# Nanobody mutations against an Arctia plantaginis chemosensory protein

The target was a chemosensory protein from Arctia plantaginis: MKLLLLLSTLVTLAVTAPSKETEILRDFDIDALFSNDEQRQAIFDCLLDKSPCGDTQRIKDSVIKIIKNKCGECNPEEKQKYERLMKTFHDKYGAVYNELMKKI

The starting nanobody, numbered sequentially rather than by an antibody scheme, was: QVQLQESGGGLVQAGGSLRLSCAASGTVYVFYRMGWYRQAPGKQREWVAGISYSGRTKYADFVKGRFTISRDNAKNTVFLQMNSLKPEDTAVYYCNRSLAFEDEDDGPWGKGTQVTVSS

The predicted pose of the binder on its target:
Amino acid sequence: MKLLLLLSTLVTLAVTAPSKETEILRDFDIDALFSNDEQRQAIFDCLLDKSPCGDTQRIKDSVIKIIKNKCGECNPEEKQKYERLMKTFHDKYGAVYNELMKKI
Amino acid sequence: QVQLQESGGGLVQAGGSLRLSCAASGTVYVFYRMGWYRQAPGKQREWVAGISYSGRTKYADFVKGRFTISRDNAKNTVFLQMNSLKPEDTAVYYCNRSLAFEDEDDGPWGKGTQVTVSS
Repeated sequence: MKLLLLLSTLVTLAVTAPSKETEILRDFDIDALFSNDEQRQAIFDCLLDKSPCGDTQRIKDSVIKIIKNKCGECNPEEKQKYERLMKTFHDKYGAVYNELMKKI
Repeated sequence: QVQLQESGGGLVQAGGSLRLSCAASGTVYVFYRMGWYRQAPGKQREWVAGISYSGRTKYADFVKGRFTISRDNAKNTVFLQMNSLKPEDTAVYYCNRSLAFEDEDDGPWGKGTQVTVSS
């Protein structure tokens, strides 16, 4: 009983919350970003280390972590959004997509 | 570089209402959430409410039902309608951006606006 409660508590803590980095996937509107040439280019330049990130450093860190662990910390809704986002990115900006995948 | 300016605070009696505004100058990227936070004297800053670019909202448990966050993307402005105010809502209210709800990222903080609720 007491050991089971301790194990349940430890398991709950280990799996209770998705990473805060993955919460951006729920409300991320990639079509809005891709329609904004200035914001899109700033993000691409930051991701590819072509310019200092400035205000976009936080998104680079989140995006890289999510891609490297293949959305491993994502819940099912976040995973769906991730897959749609990566497909859209690849379809619309394949050259940038491929360059980023080589760097990671 | 984005800069944030809060306004709309003041002195109000318990049960009253206030509407806070947060005007942003500069670019706020569409992937940021905007949030309201508050800090009472001697306490840590705490998250109050957040809103995504697309308008999805989330609230701290203590303010659900009394406060409503909204935004006007064309004016680059976020609002907090505070109803049924209680003395315990007395604090300096801040807005900030974040990549996640409830998060306190290293974004720029505004100066804050004082809300004082008298009994």

Nothing here was measured; every structure and outcome is a computed prediction.

1. The first candidate combined p.Tyr29Leu in CDR1 with p.Arg56Gln in CDR2. Tyr29 had rested against the target's Gln39, Ala42 and Thr56, and Arg56 against its Asp27. Modelled with the target, the variant seemed a far weaker binder than the starting design, which remained the current lead. No reliable pose emerged, and neither mutation could be blamed individually.

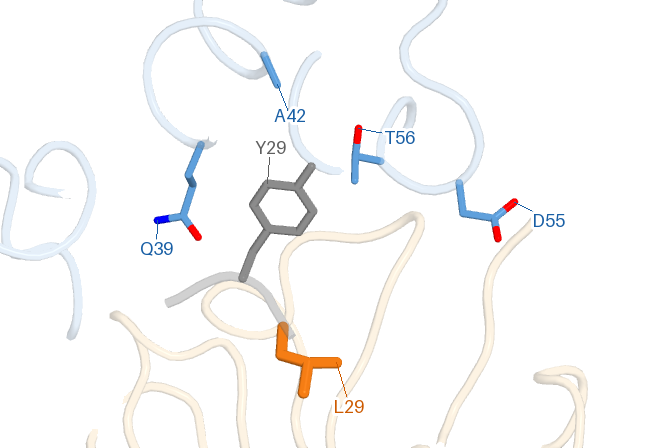
The p.Tyr29Leu site, with the old side chain gray, the new one orange, and target residues Gln39, Ala42, Asp55 and Thr56 blue. Here and below, any dashes link polar atoms that lie close in one sampled model; the text follows the consensus of the predictions, so the two can differ.

2. Next came p.Phe31Leu, p.Phe101Asn and p.Asp106Ile. Phe31 of CDR1 had sat against the target's hydrophobic Phe28, Ile43 and Ile59; in CDR3, Phe101 had grazed target Glu23 and Asp27, and Asp106 target Arg58. With these mutations, the predicted interaction was severely undermined. The complex was too uncertain for its contacts to explain why.

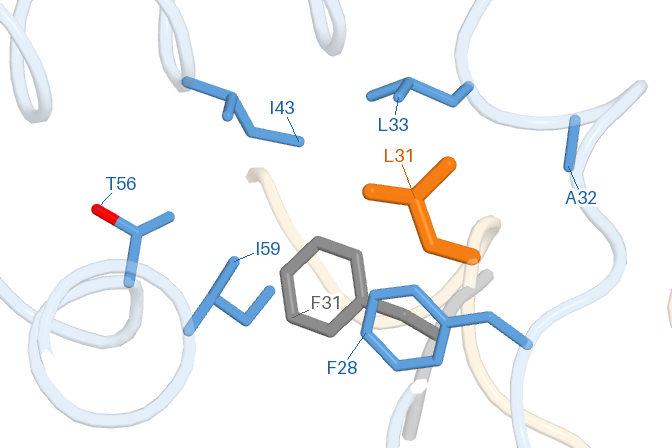
The p.Phe31Leu site among target Phe28, Leu33, Ile43 and Ile59.

3. The pair p.Phe31Val and p.Asp106Gln again replaced the ring on that hydrophobic patch and the aspartate near target Arg58. If adopted, it was predicted to outperform the current lead, and both mutations were carried forward. Val31 kept target Phe28 and Ile59, while Gln106 still only brushed Arg58. Binder Tyr29 now reached target Ile43 and Ile59, and binder Tyr32 also reached Ile59. The smaller valine may have let its neighbors settle closer, although neither mutation was tested alone.

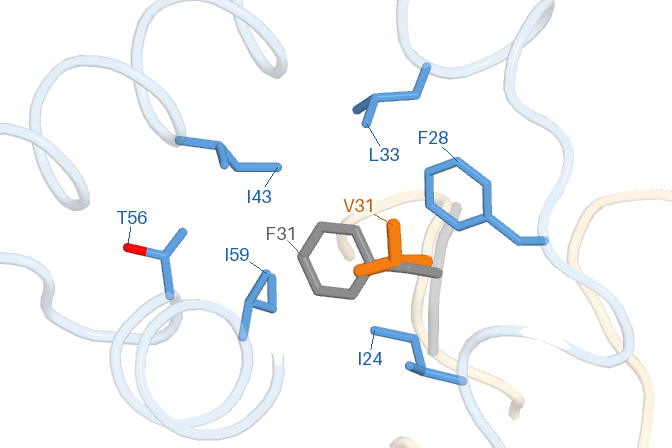
The p.Phe31Val site among target Phe28, Leu33, Ile43 and Ile59.

4. In CDR1, p.Arg33Ile removed a salt bridge to target Asp27 and a hydrogen bond to the backbone of target Glu23. Against the current lead, the advantage in predicted binding went to the variant, which took its place. Ile33 lay against Asp27, and binder Val31 gained a backbone-to-backbone hydrogen bond with target Asp29. Binder Val30 traded target Leu33 for Ala32 and Gln39. A compact side chain perhaps seated the loop well enough to outweigh the lost contacts.

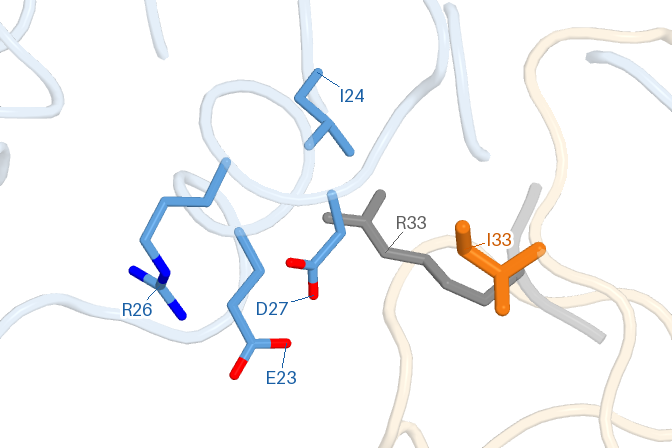
The p.Arg33Ile site beside target Glu23, Ile24, Arg26 and Asp27.

5. The mutation p.Ser52Thr added a methyl group to a CDR2 serine that scarcely reached target Asp29. The binder's modelled hold was essentially unchanged, and the current lead stayed. Thr52 leaned on Asp29 and binder Asp105 paired with target Lys20, but binder Val31 lost its backbone bond, so the changes may have cancelled.

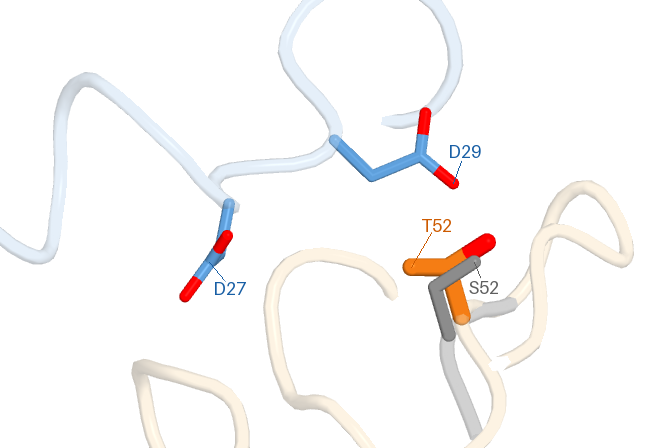
The p.Ser52Thr site with target Asp27 and Asp29.

6. In CDR3, p.Phe101Ile replaced a residue that by now lay against target Asp27 and hydrogen-bonded to it through the backbone. The prediction flagged a possible affinity loss. Ile101 kept both interactions, but binder Ala100 left Asp27, the Val31 backbone bond disappeared, and binder Asp103 approached the like-charged target Glu23. The branched side chain may have disturbed the loop.

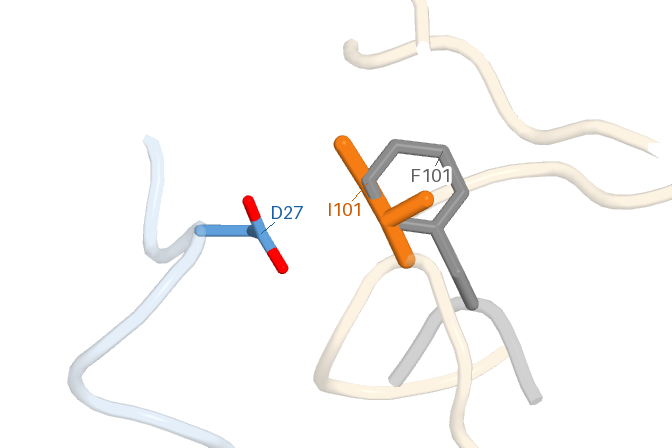
The p.Phe101Ile site with target Asp27.

7. With p.Arg56Tyr, an aromatic ring replaced the CDR2 arginine that hydrogen-bonded to the backbone of target Asp27. In the modelled complex, this variant appeared to be a weaker binder than the current lead. Tyr56 found no lasting contact, while binder Asp103 gained a salt bridge to target Lys20 but also neared Glu23. Arginine's long, flexible reach to the backbone probably mattered.

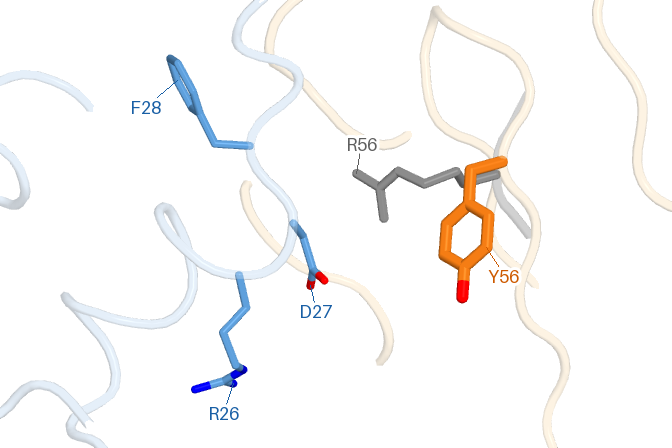
The p.Arg56Tyr site near target Arg26, Asp27 and Phe28.

8. The mutation p.Phe101Leu put another aliphatic residue in place of the ring on target Asp27. As a result, the computed interaction was weakened. Leu101 preserved the direct contacts, yet binder Ala100 again left Asp27 and Val31 lost its backbone bond. Since leucine is not beta-branched, the missing ring seemed a likelier cause than branching.

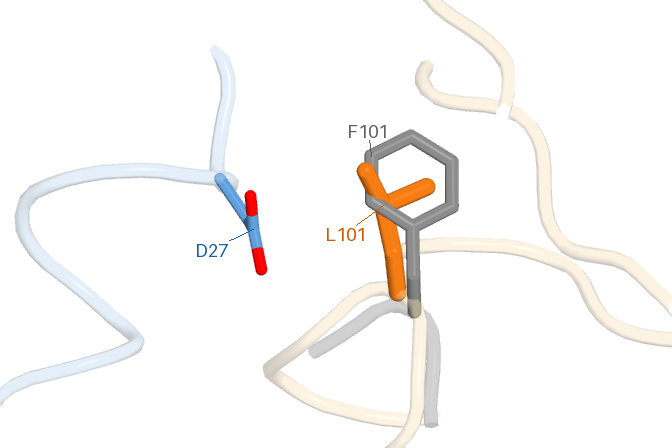
The p.Phe101Leu site with target Asp27.

9. This candidate joined p.Tyr32Asn to p.Tyr53Trp. Tyr32 in CDR1 had hydrogen-bonded to the target's Asp55 backbone and touched its Ile59; Tyr53 in CDR2 had rested on target Ala32. Had the pair gone ahead, it was expected only to match the current lead, which was kept. Asn32 made no steady contact and Trp53 skimmed Ala32. New contacts from binder Val28 to target Gln39 and binder Leu99 to target Ile59 may have compensated.

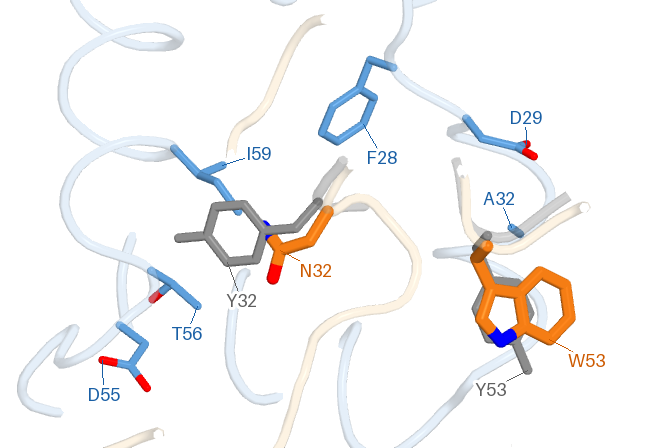
The p.Tyr32Asn and p.Tyr53Trp sites with target Asp29, Ala32, Asp55 and Ile59.

10. Here p.Tyr32Phe removed the hydroxyl bonded to target Asp55, and p.Asp103Glu lengthened a CDR3 residue salt-bridged to target Arg58. In predicted binding, candidate versus current lead was a tie, and neither mutation was retained. Phe32 lay against Asp55, Glu103 kept the bridge, and binder Leu99 reached target Ile59. The hydroxyl looked dispensable, and either acid seemed to suit Arg58.

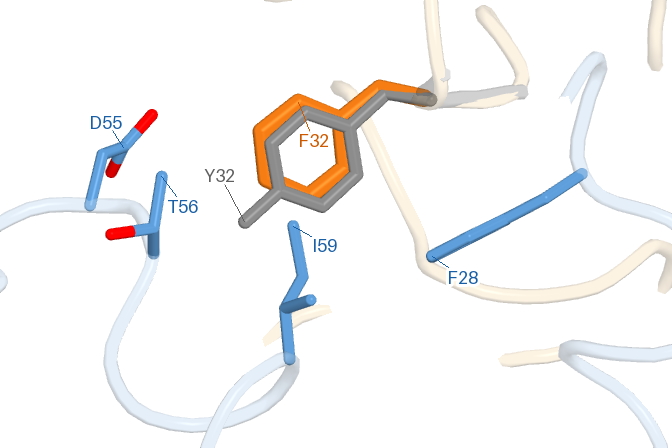
The p.Tyr32Phe site with target Phe28, Asp55, Thr56 and Ile59.

11. The same p.Tyr32Phe, at the contact with target Asp55 and Ile59, was then paired with p.Ala100Val, where the CDR3 alanine touched target Glu23 and Asp27. The binder's computed grip stayed about the same, leaving the current lead in place. Phe32 hardly met Asp55, and Val100 kept only Glu23. A slightly larger nonpolar residue apparently fitted without adding anything.

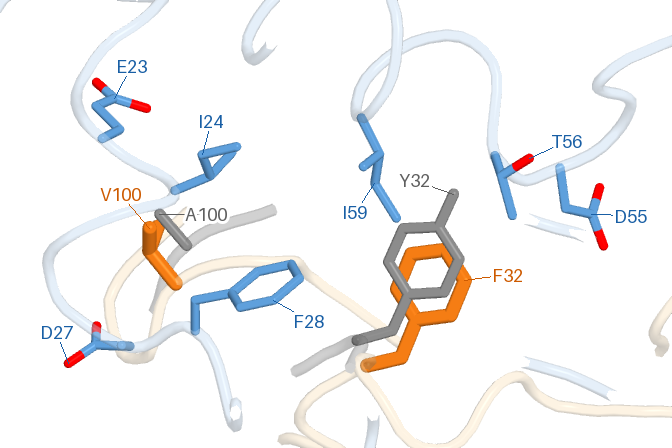
The p.Ala100Val and p.Tyr32Phe sites with target Glu23, Asp27, Asp55 and Ile59.

12. In CDR2, p.Tyr53Val and p.Ser54Gly changed the tyrosine on target Ala32 and a serine whose backbone and hydroxyl hydrogen-bonded to target Asp29. The pair was flagged for a large predicted loss of affinity. Val53 only grazed Ala32, Gly54 lost steady contact, and binder Arg56 exchanged its bond to the target's Asp27 backbone for a salt bridge. Loosening around Asp29 was a plausible cause, though the mutations were not separated.

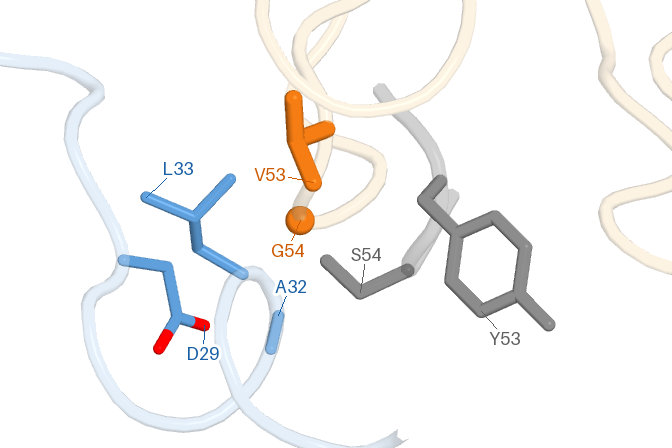
The p.Tyr53Val and p.Ser54Gly sites with target Asp29, Ala32 and Leu33.

13. In CDR3, p.Arg97Ala came with p.Leu99Asp. Arg97 had formed a salt bridge with target Asp55, and Leu99 had nestled against target Ile24, Phe28 and Arg58. Once modelled, the variant looked a much weaker binder than the current lead. Ala97 held no contact, and Asp99 lay against target Ile59. Losing an ion pair and putting a carboxylate on a hydrophobic surface could each have been costly.

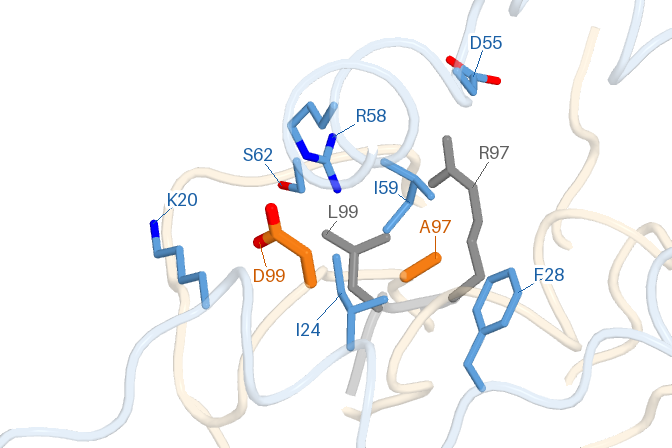
The p.Leu99Asp and p.Arg97Ala sites with target Ile24, Phe28, Asp55, Arg58 and Ile59.

14. The mutation p.Phe101Pro altered both the side chain and the backbone that met target Asp27. Owing to this change, the predicted interaction was undermined. Pro101 still touched Asp27 but lost the hydrogen bond, consistent with proline having no amide hydrogen. Isoleucine and leucine had fared worse even with that bond, so losing the ring remained the likely common cause.

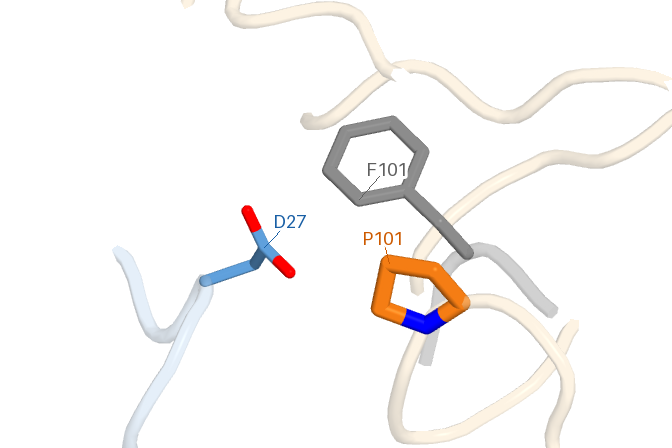
The p.Phe101Pro site with target Asp27.

15. In CDR1, p.Val31Pro replaced a valine that touched target Phe28 and Leu33 and shared a backbone hydrogen bond with target Asp29. If this went ahead, the current lead was predicted to be the better binder by far. The pose shifted: Pro31 met target Ile24 and Phe28, and binder Tyr29 lost its packing against target Gln39, Ile43 and Thr56. Other candidates had shed the backbone bond harmlessly, so loop distortion was the more probable explanation.

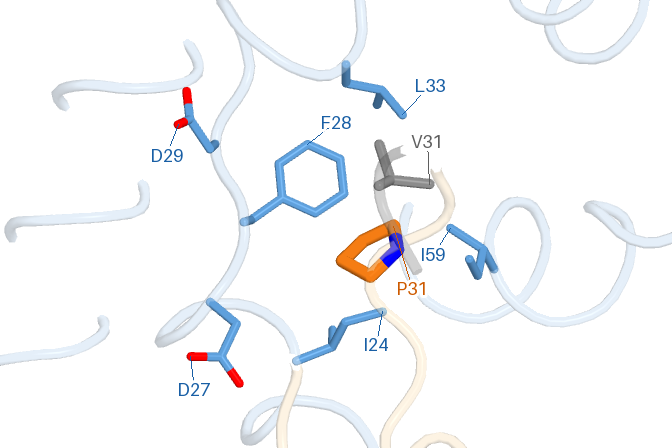
The p.Val31Pro site among target Ile24, Phe28, Asp29 and Leu33.

16. This candidate combined p.Tyr32Phe, p.Ser52Thr and p.Glu104Pro. Tyr32 had engaged target Asp55 and Ile59, while Ser52 had only brushed target Asp29, and Glu104 in CDR3 target Lys20. Set against the current lead, the variant had the edge in predicted binding, and all three mutations were carried forward. Thr52 rested on Asp29, Phe32 skimmed Asp55, and Pro104 made no steady contact. Binder Arg97, Leu99 and Ala100 gained packing against target Asp55, Ile59 and Ile24, respectively, though Val31 lost its backbone bond. Proline may have steadied CDR3, since the other mutations had appeared in ties, but it was never tested alone.

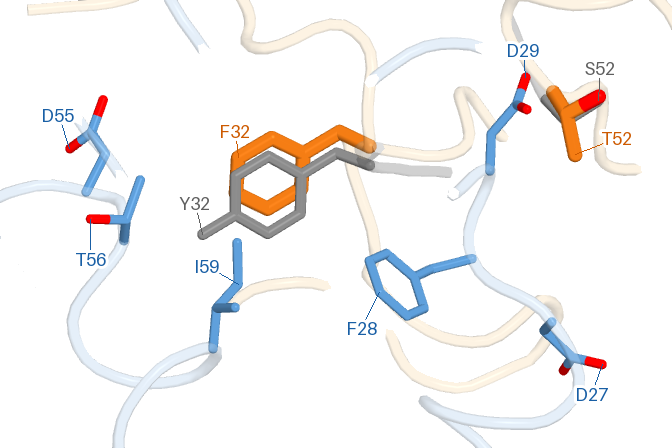
The p.Tyr32Phe and p.Ser52Thr sites with target Asp27, Asp29, Asp55 and Ile59.

17. Next, p.Thr52Ile changed the threonine on target Asp29, and p.Ala100Asp the alanine against target Glu23, Ile24 and Asp27. The binder's modelled hold was far weaker. Ile52 still touched Asp29, but binder Tyr53 lost its backbone bond there. Binder Asp100 and Asp103 both sat near target Glu23, and Asp103 lost its bridge to target Arg58. Charge repulsion seemed likely, although the isoleucine may have contributed.

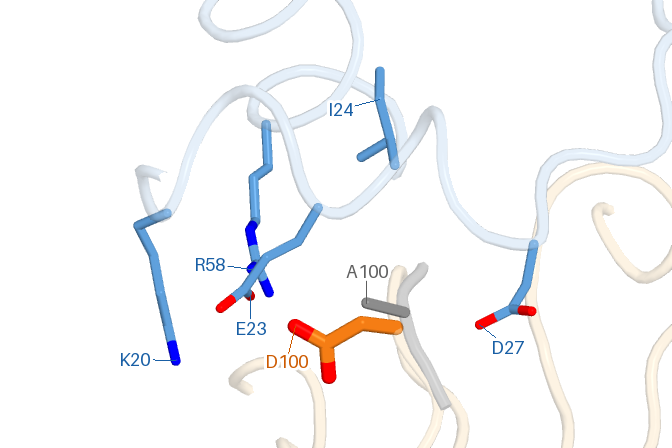
The p.Ala100Asp site with target Glu23, Ile24, Asp27 and Arg58.

18. The mutation p.Ser54Val replaced the CDR2 serine hydrogen-bonded to target Asp29. The calculation raised a flag for a possible drop in affinity, and the current lead stood. Val54 scarcely reached Asp29, binder Thr52 and Tyr53 lost their contacts with it, and Tyr53 also left target Ala32. The small polar serine probably helped anchor this stretch of the loop.

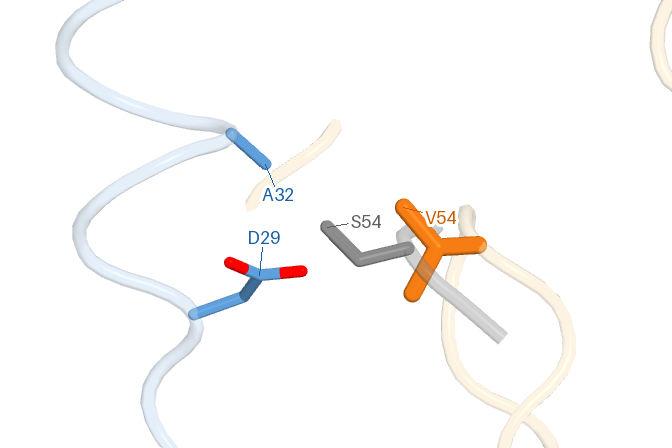
The p.Ser54Val site with target Asp29 and Ala32.

The best design overall was candidate 16, carrying p.Phe31Val, p.Tyr32Phe, p.Arg33Ile, p.Ser52Thr, p.Glu104Pro and p.Asp106Gln. It was predicted to bind far better than the starting nanobody, with moderate confidence in its modelled interface.

Its sequence was: QVQLQESGGGLVQAGGSLRLSCAASGTVYVVFIMGWYRQAPGKQREWVAGITYSGRTKYADFVKGRFTISRDNAKNTVFLQMNSLKPEDTAVYYCNRSLAFEDPDQGPWGKGTQVTVSS

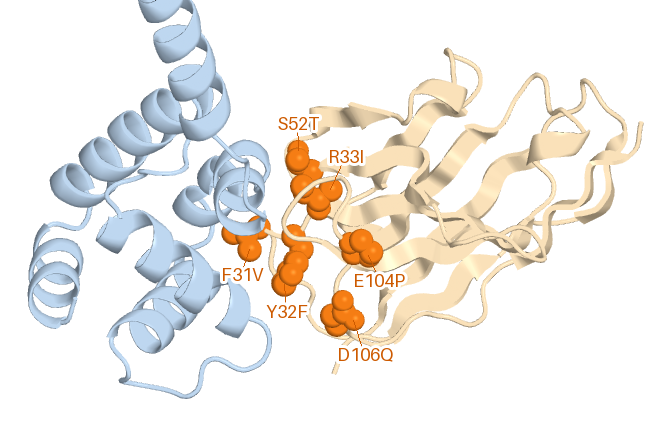
The whole final complex, with the target pale blue, the binder pale orange, and side chains that differ from the start as orange spheres.

The predictions favored a binder that covered the target's hydrophobic Ile24, Phe28, Leu33, Ile43 and Ile59 with Tyr29, Val31 and Leu99, while binder Val30 held target Ala32 and Gln39. Along the target's acidic loop, they favored hydrogen bonds and close packing. Target Asp29 was met by the binder's small polar Ser54 and the Tyr53 backbone, and target Asp27 by a compact Ile33, a long Arg56 and an aromatic Phe101. Complementary charges sat elsewhere, with binder Arg97 on target Asp55 and an acid at binder position 103 facing target Lys20 and Arg58. Binder position 100 suited a small nonpolar residue, while position 32 appeared tolerant.

In the binder, the predictions disfavored proline at 31, valine at 54, tyrosine at 56 and every tested replacement of the ring at 101. Less certainly, because these mutations came in pairs, they also argued against acids at 99 or 100 and against trimming Tyr29, Tyr53 or Arg97.